# Reshaping a nanobody interface with a Nocardia DUF6968 protein

The target is a DUF6968 domain-containing protein from Nocardia: MTSIDLNDYGEFGDPIATRELISGETGGPVVVDIGAPRPHPAGWVCPYRITGIGSEPITRGVPGVDSMQALQDAVLIVGDVLASTGHPVTFHGGEPGLRRLSDR

The starting binder is a nanobody, numbered sequentially along its chain: QVQLVESGGGLVQAGGSLRLSCAASGITSFILATAWYRQDPGKQRALVARILYDDLTFYDDSVKGRFTISRDNAKNTVHLQMNSLKPEDTAVYYCNARLSGPGGGYWGQGTQVTVSS

In silico complex, binder last:
Amino acid sequence: MTSIDLNDYGEFGDPIATRELISGETGGPVVVDIGAPRPHPAGWVCPYRITGIGSEPITRGVPGVDSMQALQDAVLIVGDVLASTGHPVTFHGGEPGLRRLSDR
Amino acid sequence: QVQLVESGGGLVQAGGSLRLSCAASGITSFILATAWYRQDPGKQRALVARILYDDLTFYDDSVKGRFTISRDNAKNTVHLQMNSLKPEDTAVYYCNARLSGPGGGYWGQGTQVTVSS
């Protein structure tokens, strides 16, 4: 009733989707992984993981009312996280190509 | 029904502070993000600050170091602490909440912030 631990989703597992980006700061890889959505007390949770920004991976679970919603929202959240870190990234020399929560 | 109610706006002299609050009610799903936007006359709303469901925060460069967004989950309230205010900060400030699920986003009615020189 107080809070649900969205990061309590078990192991990340094999990613179901990956985007490899290039850091504009280091020239090294920034990797976005989307994990499989799975059942959770919150309904469903879709984990994402971003490696290559800072010293530790960013790994979080994104909630949804069903597996499709959790997946869709996880991809949008990653877009916002990347844009908001202030860490420049490119995909094949251009924009990262990820929509964000505020996009239509 | 989801409602967002802003408060805390007003008139303040340059160098002063204001604390905006956005109280949410009628919430039936997870709030993925809450943000403060500003609108200048004749312009589109521009992002000022955002806080994600996991407390990651984001700020427009013009307010970094001066504004702080925070969330009080017990009260379903998000705050914007606005310090070292400048006349350029004068605008209508809107709270926006993005919820999980179809439909997605909700806006408050806005609160005026006026900073006199």

All structures and binding outcomes here are computed predictions, not assay results.

## CDR1, CDR2 and CDR3

Step 1. Provided the binder carries serine 29 to phenylalanine and arginine 98 to tyrosine, its hold on the target is predicted to tighten. Ser29 has no lasting contact, whereas Phe29 rests against target Val65. Tyr98 gives up arginine's hydrogen bond to the backbone of target Leu101 but still touches that residue, adding contact with Leu76 and a hydrogen bond to Asp73. Either substitution could be responsible, and both enter the working design, the best so far.

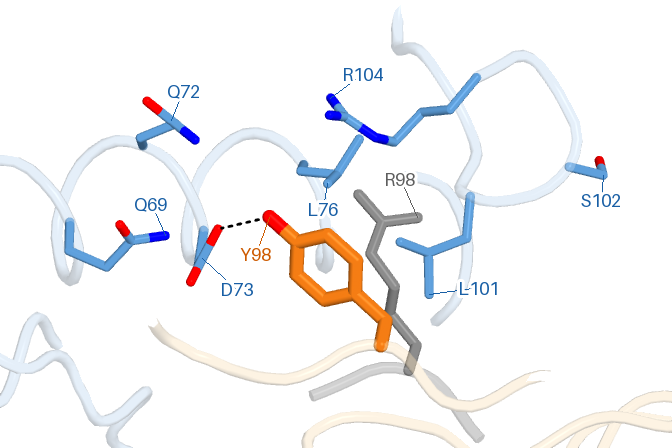
Arginine 98 (gray) to tyrosine (orange), with target residues including Asp73, Leu76 and Leu101 in blue. Each close-up shows one of several predicted models, with close polar atoms joined by dashes; the text follows the consensus of the predictions, so the two can differ.

Step 2. In the presence of leucine 52 to tyrosine, glycine 101 to threonine and glycine 105 to aspartate, predicted binding appears enhanced. Tyr52 trades contact with target Val81 for a hydrogen bond to Asp80, which loses its salt bridge to binder Arg50. Thr101 settles against target Val65, which glycine only grazes, and binder Ser100 gains a backbone hydrogen bond there. Asp105 makes a new salt bridge to target Arg104. All three substitutions are kept.

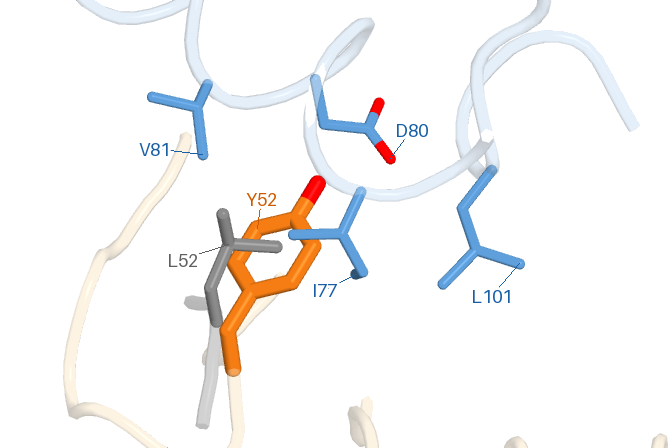
Leucine 52 to tyrosine, beside target Ile77, Asp80, Val81 and Leu101.

Step 3. With tyrosine 98 to lysine, serine 100 to tryptophan and proline 102 to leucine, affinity is expected to decrease sharply. The original residues hydrogen-bond to target Asp73 and Val65 and brush Gln69. The variant cannot be placed reliably on the target, so no new contacts explain the loss. The working design stands.

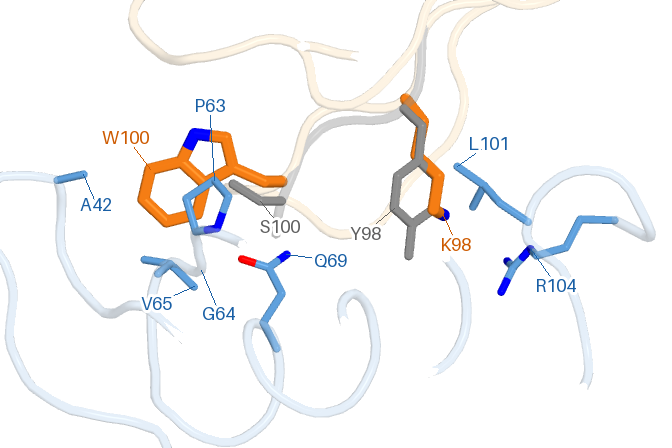
Serine 100 to tryptophan and tyrosine 98 to lysine, with target Pro63, Val65, Gln69 and Leu101.

## Between target Pro63 and Asp80

Step 4. If the binder is given leucine 32 to histidine, it is predicted to bind far worse. Leu32, in CDR1, lies against target Pro63, Asp73 and Ile77. His32 keeps these neighbours and adds hydrogen bonds to Asp73 and the Pro63 backbone, while binder Thr101 leaves target Val65. Burying a polar ring here may cost more than the new bonds repay. Leucine stays.

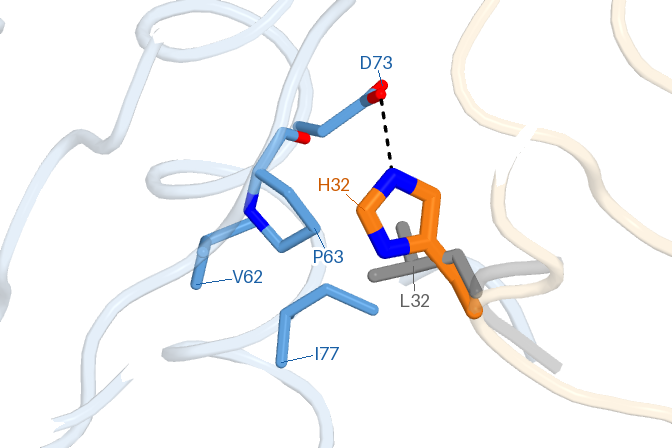
Leucine 32 to histidine, among target Val62, Pro63, Asp73 and Ile77.

Step 5. As a result of leucine 32 to tryptophan and arginine 50 to isoleucine, computed affinity decreases greatly. Ile50 touches target Leu101 just as arginine does. Trp32 also reaches Leu101 and hydrogen-bonds to target Asp73, from which binder Tyr98 disengages. Along with histidine, this suggests that position 32 prefers a compact aliphatic group, although Ile50 may share the blame. Neither is kept.

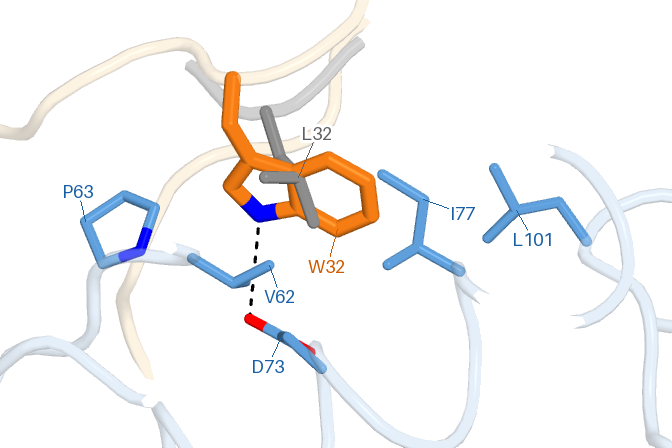
Leucine 32 to tryptophan, among target Pro63, Asp73, Ile77 and Leu101.

Step 6. Provided tyrosine 52 to leucine and proline 102 to serine come together, the binder's modelled hold stays about the same. Leu52 loses the hydrogen bond to target Asp80 but regains Val81, and binder Arg50 resumes its salt bridge to Asp80, perhaps in compensation. Ser102, like proline, only skims the target. The working design retains Tyr52 and Pro102.

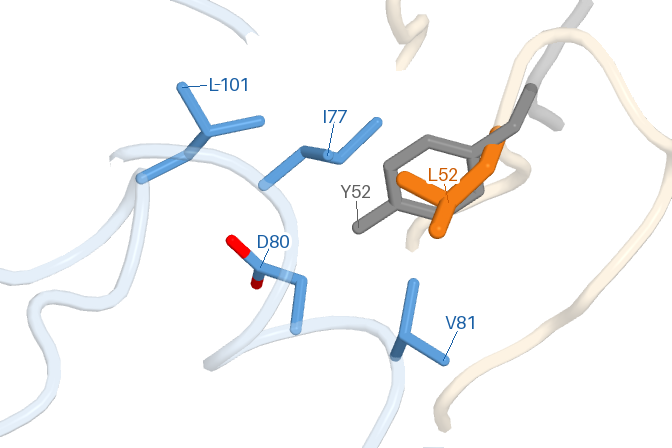
Tyrosine 52 to leucine, beside target Ile77, Asp80 and Val81.

## Around target Val65 and Asp73

Step 7. In the presence of tyrosine 98 to arginine and threonine 101 to glycine, predicted binding appears greatly diminished. Arg98 touches target Leu101 and Ser102 but not Asp73, and Gly101 exchanges packing against target Val65 for a backbone hydrogen bond to Arg104. The binder shifts, pulling Phe29 off target Val65 and Leu32 off target Pro63, so the disturbance reaches CDR1. Both reversions are discarded.

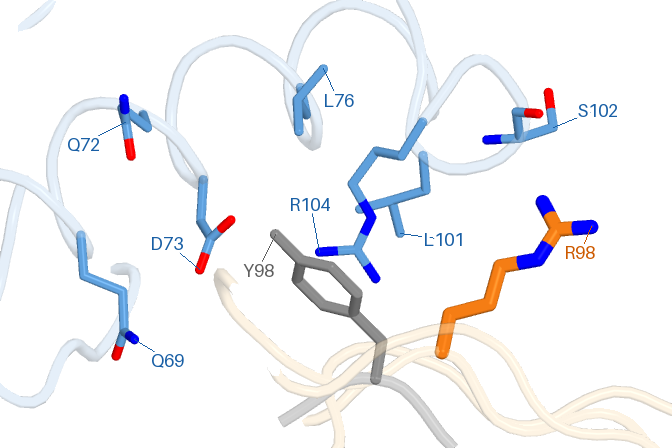
Tyrosine 98 to arginine, near target Asp73, Leu101, Ser102 and Arg104.

Step 8. With threonine 101 to glycine alone, affinity is expected to decrease. Glycine has no side chain to lay against target Val65, and binder Ser100 loses its backbone bond to that residue. Threonine plausibly both packs and steadies the loop, and it stays. The larger loss in step 7 implies that Arg98 does additional harm there.

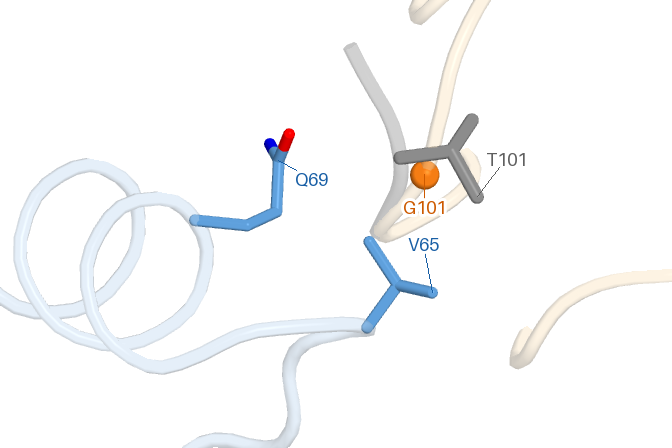
Threonine 101 to glycine, beside target Val65 and Gln69.

Step 9. Given phenylalanine 29 to glutamate, phenylalanine 30 to serine and leucine 56 to tyrosine, the binder is predicted to bind worse. Glu29 scarcely reaches target Val65, though Ser30 still meets target Pro63. Tyr56 hydrogen-bonds to the backbone of target Ser84 but lacks leucine's contact with Val81. Reduced nonpolar packing is a likely cause, though no single substitution can be blamed. None is kept.

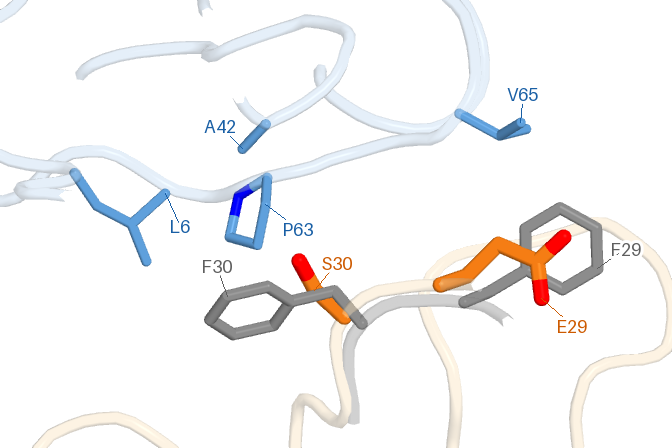
Phenylalanine 30 to serine and phenylalanine 29 to glutamate, with target Leu6, Ala42, Pro63 and Val65.

Step 10. As a result of tyrosine 98 to phenylalanine, computed affinity decreases. Without its hydroxyl, the ring loses target Asp73 and lies against Leu76, Leu101 and Arg104, while binder Thr101 comes away from target Val65. A bulky ring may fit here well only when a hydrogen bond orients it. The substitution is dropped.

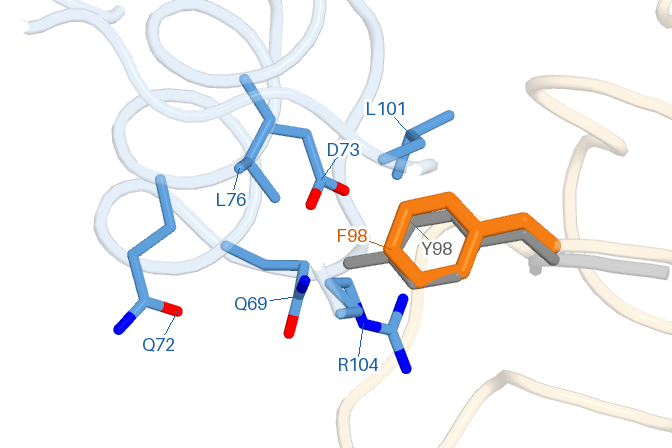
Tyrosine 98 to phenylalanine, near target Asp73, Leu76, Leu101 and Arg104.

## Target Asp80, Val81 and the Ala42 loop

Step 11. Provided tyrosine 52 to arginine and aspartate 105 to tryptophan are present, the binder's hold is predicted to loosen greatly. The substitutions remove the ring that meets target Ile77 and Asp80 and the carboxylate that pairs with target Arg104. Arginine might seem a natural partner for Asp80, but no dependable model of the complex emerges, leaving the cause unresolved. Both are rejected.

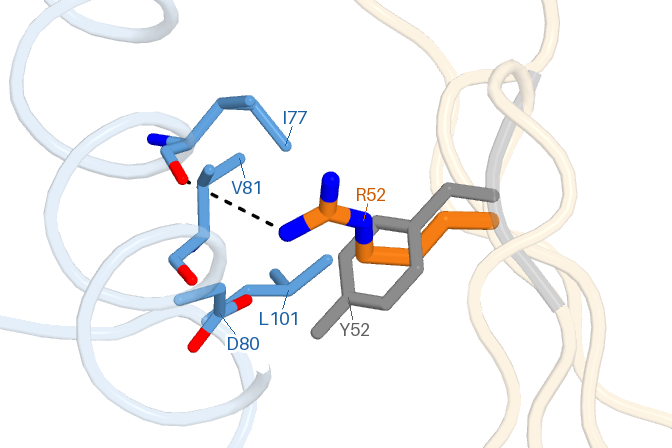
Tyrosine 52 to arginine, with target Ile77, Asp80, Val81 and Leu101.

Step 12. In the presence of phenylalanine 30 to tyrosine and leucine 56 to lysine, modelled binding appears diminished. Tyr30 keeps target Pro63 and adds contacts, including a hydrogen bond to the Ala42 backbone. Lys56, however, abandons target Val81 and Ser84 and approaches Arg60, where like charges probably repel. The binder shifts, separating Leu32 from target Pro63 and Tyr98 from target Asp73. The working design is unchanged.

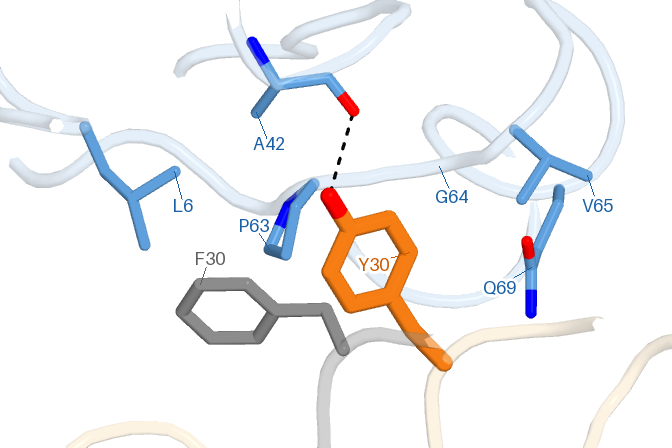
Phenylalanine 30 to tyrosine, among target Ala42, Pro63, Gly64, Val65 and Gln69.

## The target's C-terminal segment and the Val65 loop

Step 13. With tyrosine 98 to threonine, affinity is expected to increase. Thr98 keeps contact with target Leu101 and gives up Asp73, so that hydrogen bond is dispensable. The backbones of binder Leu99 and Thr101 now bond to target Arg104, and binder Leu32 gains contact with Leu101 as binder Arg50 loses it. A small, branched side chain may let CDR3 settle in a way that the larger ones hinder. Thr98 joins the working design.

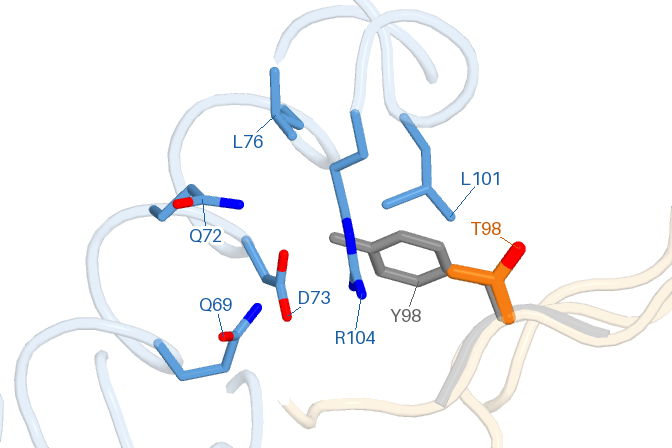
Tyrosine 98 to threonine, near target Asp73, Leu76, Leu101 and Arg104.

Step 14. If the binder is given phenylalanine 29 to leucine, tyrosine 52 to tryptophan and leucine 99 to valine, it is predicted to bind far worse. Leu29 loses the ring's contacts with target Ala42, Gly64 and Val65. Trp52 loses target Ile77 and the hydrogen bond to Asp80. Since Val99 preserves the backbone bond to target Arg104, the first two substitutions are the likelier causes. All three are discarded.

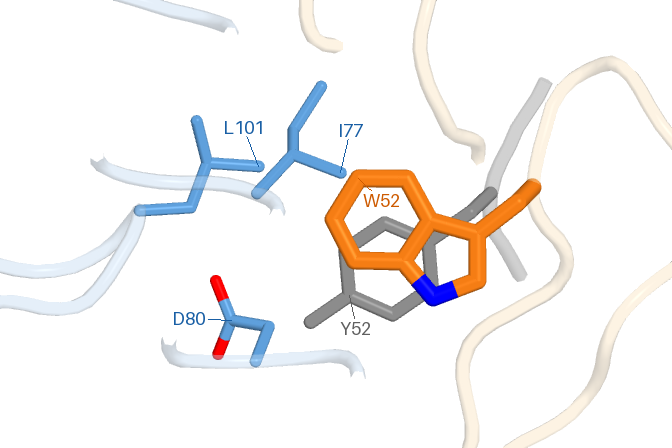
Tyrosine 52 to tryptophan, beside target Ile77, Asp80 and Leu101.

Step 15. As a result of leucine 99 to tryptophan and threonine 101 to serine, computed affinity falls steeply. Trp99 retains the backbone bond to target Arg104. Ser101 hydrogen-bonds to target Gln69, Asp73 and Arg104 but no longer rests against Val65. That echoes the glycine variant, although the contacts do not fully explain so large a loss. Neither substitution is kept.

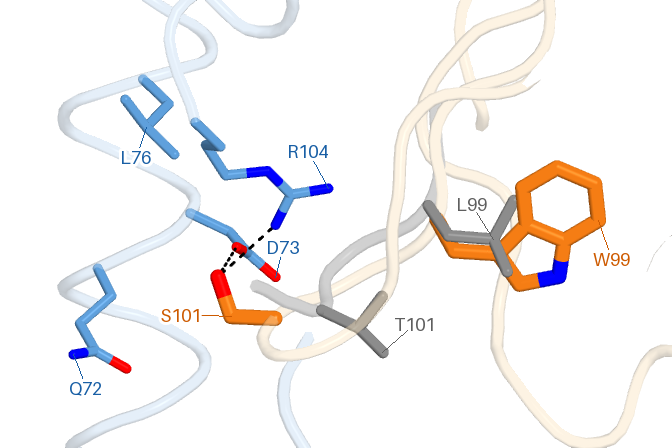
Threonine 101 to serine and leucine 99 to tryptophan, with the old binder laid onto the new pose near target Gln72, Asp73, Leu76 and Arg104.

Step 16. Provided the binder carries phenylalanine 29 to serine, its hold is predicted to loosen greatly. Serine keeps none of the contacts with target Ala42, Gly64 and Val65. The binder shifts: Phe30 leaves target Ile4 and Ala42, and Leu32 leaves target Pro63. New CDR2 contacts do not make up the difference, suggesting that Phe29 anchors CDR1. Phenylalanine stays.

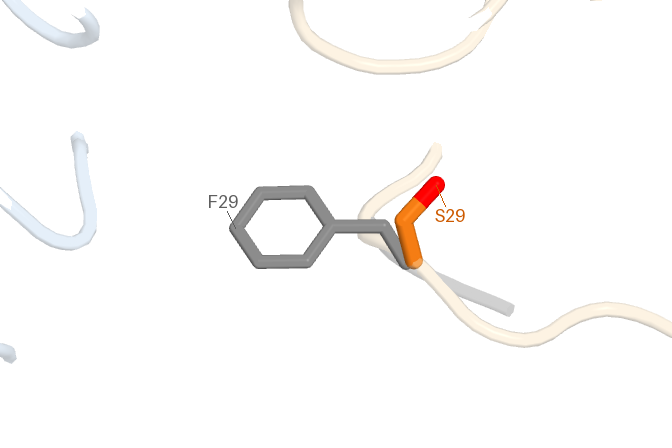
Phenylalanine 29 to serine, with the old binder laid onto the new pose.

## The interface as a whole

The best design is the working design from step 13, which is predicted to bind far better than the start. It carries Phe29, Tyr52, Thr98, Thr101 and Asp105: QVQLVESGGGLVQAGGSLRLSCAASGITFFILATAWYRQDPGKQRALVARIYYDDLTFYDDSVKGRFTISRDNAKNTVHLQMNSLKPEDTAVYYCNATLSTPGGDYWGQGTQVTVSS

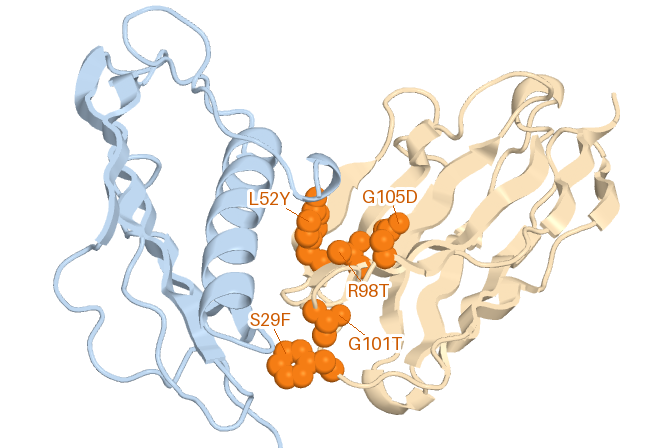
The final complex, with the target pale blue, the binder pale orange and side chains that differ from the start as orange spheres.

The predictions favor a nonpolar CDR1: Phe29 against the target's Val65 loop, Phe30 against target Ile4, Leu6, Ala42 and Pro63, and aliphatic Leu32 beside target Pro63. In CDR2, tyrosine or leucine seems to serve at position 52, facing target Ile77 and Asp80, with nonpolar Leu56 on target Val81. Binder Tyr53 and Asp54 engage the target strand from Arg60 to Val62, though neither is varied.

In CDR3, they favor small, branched threonines at 98 and 101, with the loop's backbone bonding to target Val65 and Arg104. Binder Asp105 is never tested alone, and its salt bridge is not among the final contacts. The changes to avoid are removing the ring at 29, polar rings at 32, glycine at 101 and phenylalanine at 98, and probably positive charge at 56 or 98. Extra hydrogen bonds are not by themselves a sign of better predicted binding, especially when packing against target Val65 or Pro63 is lost.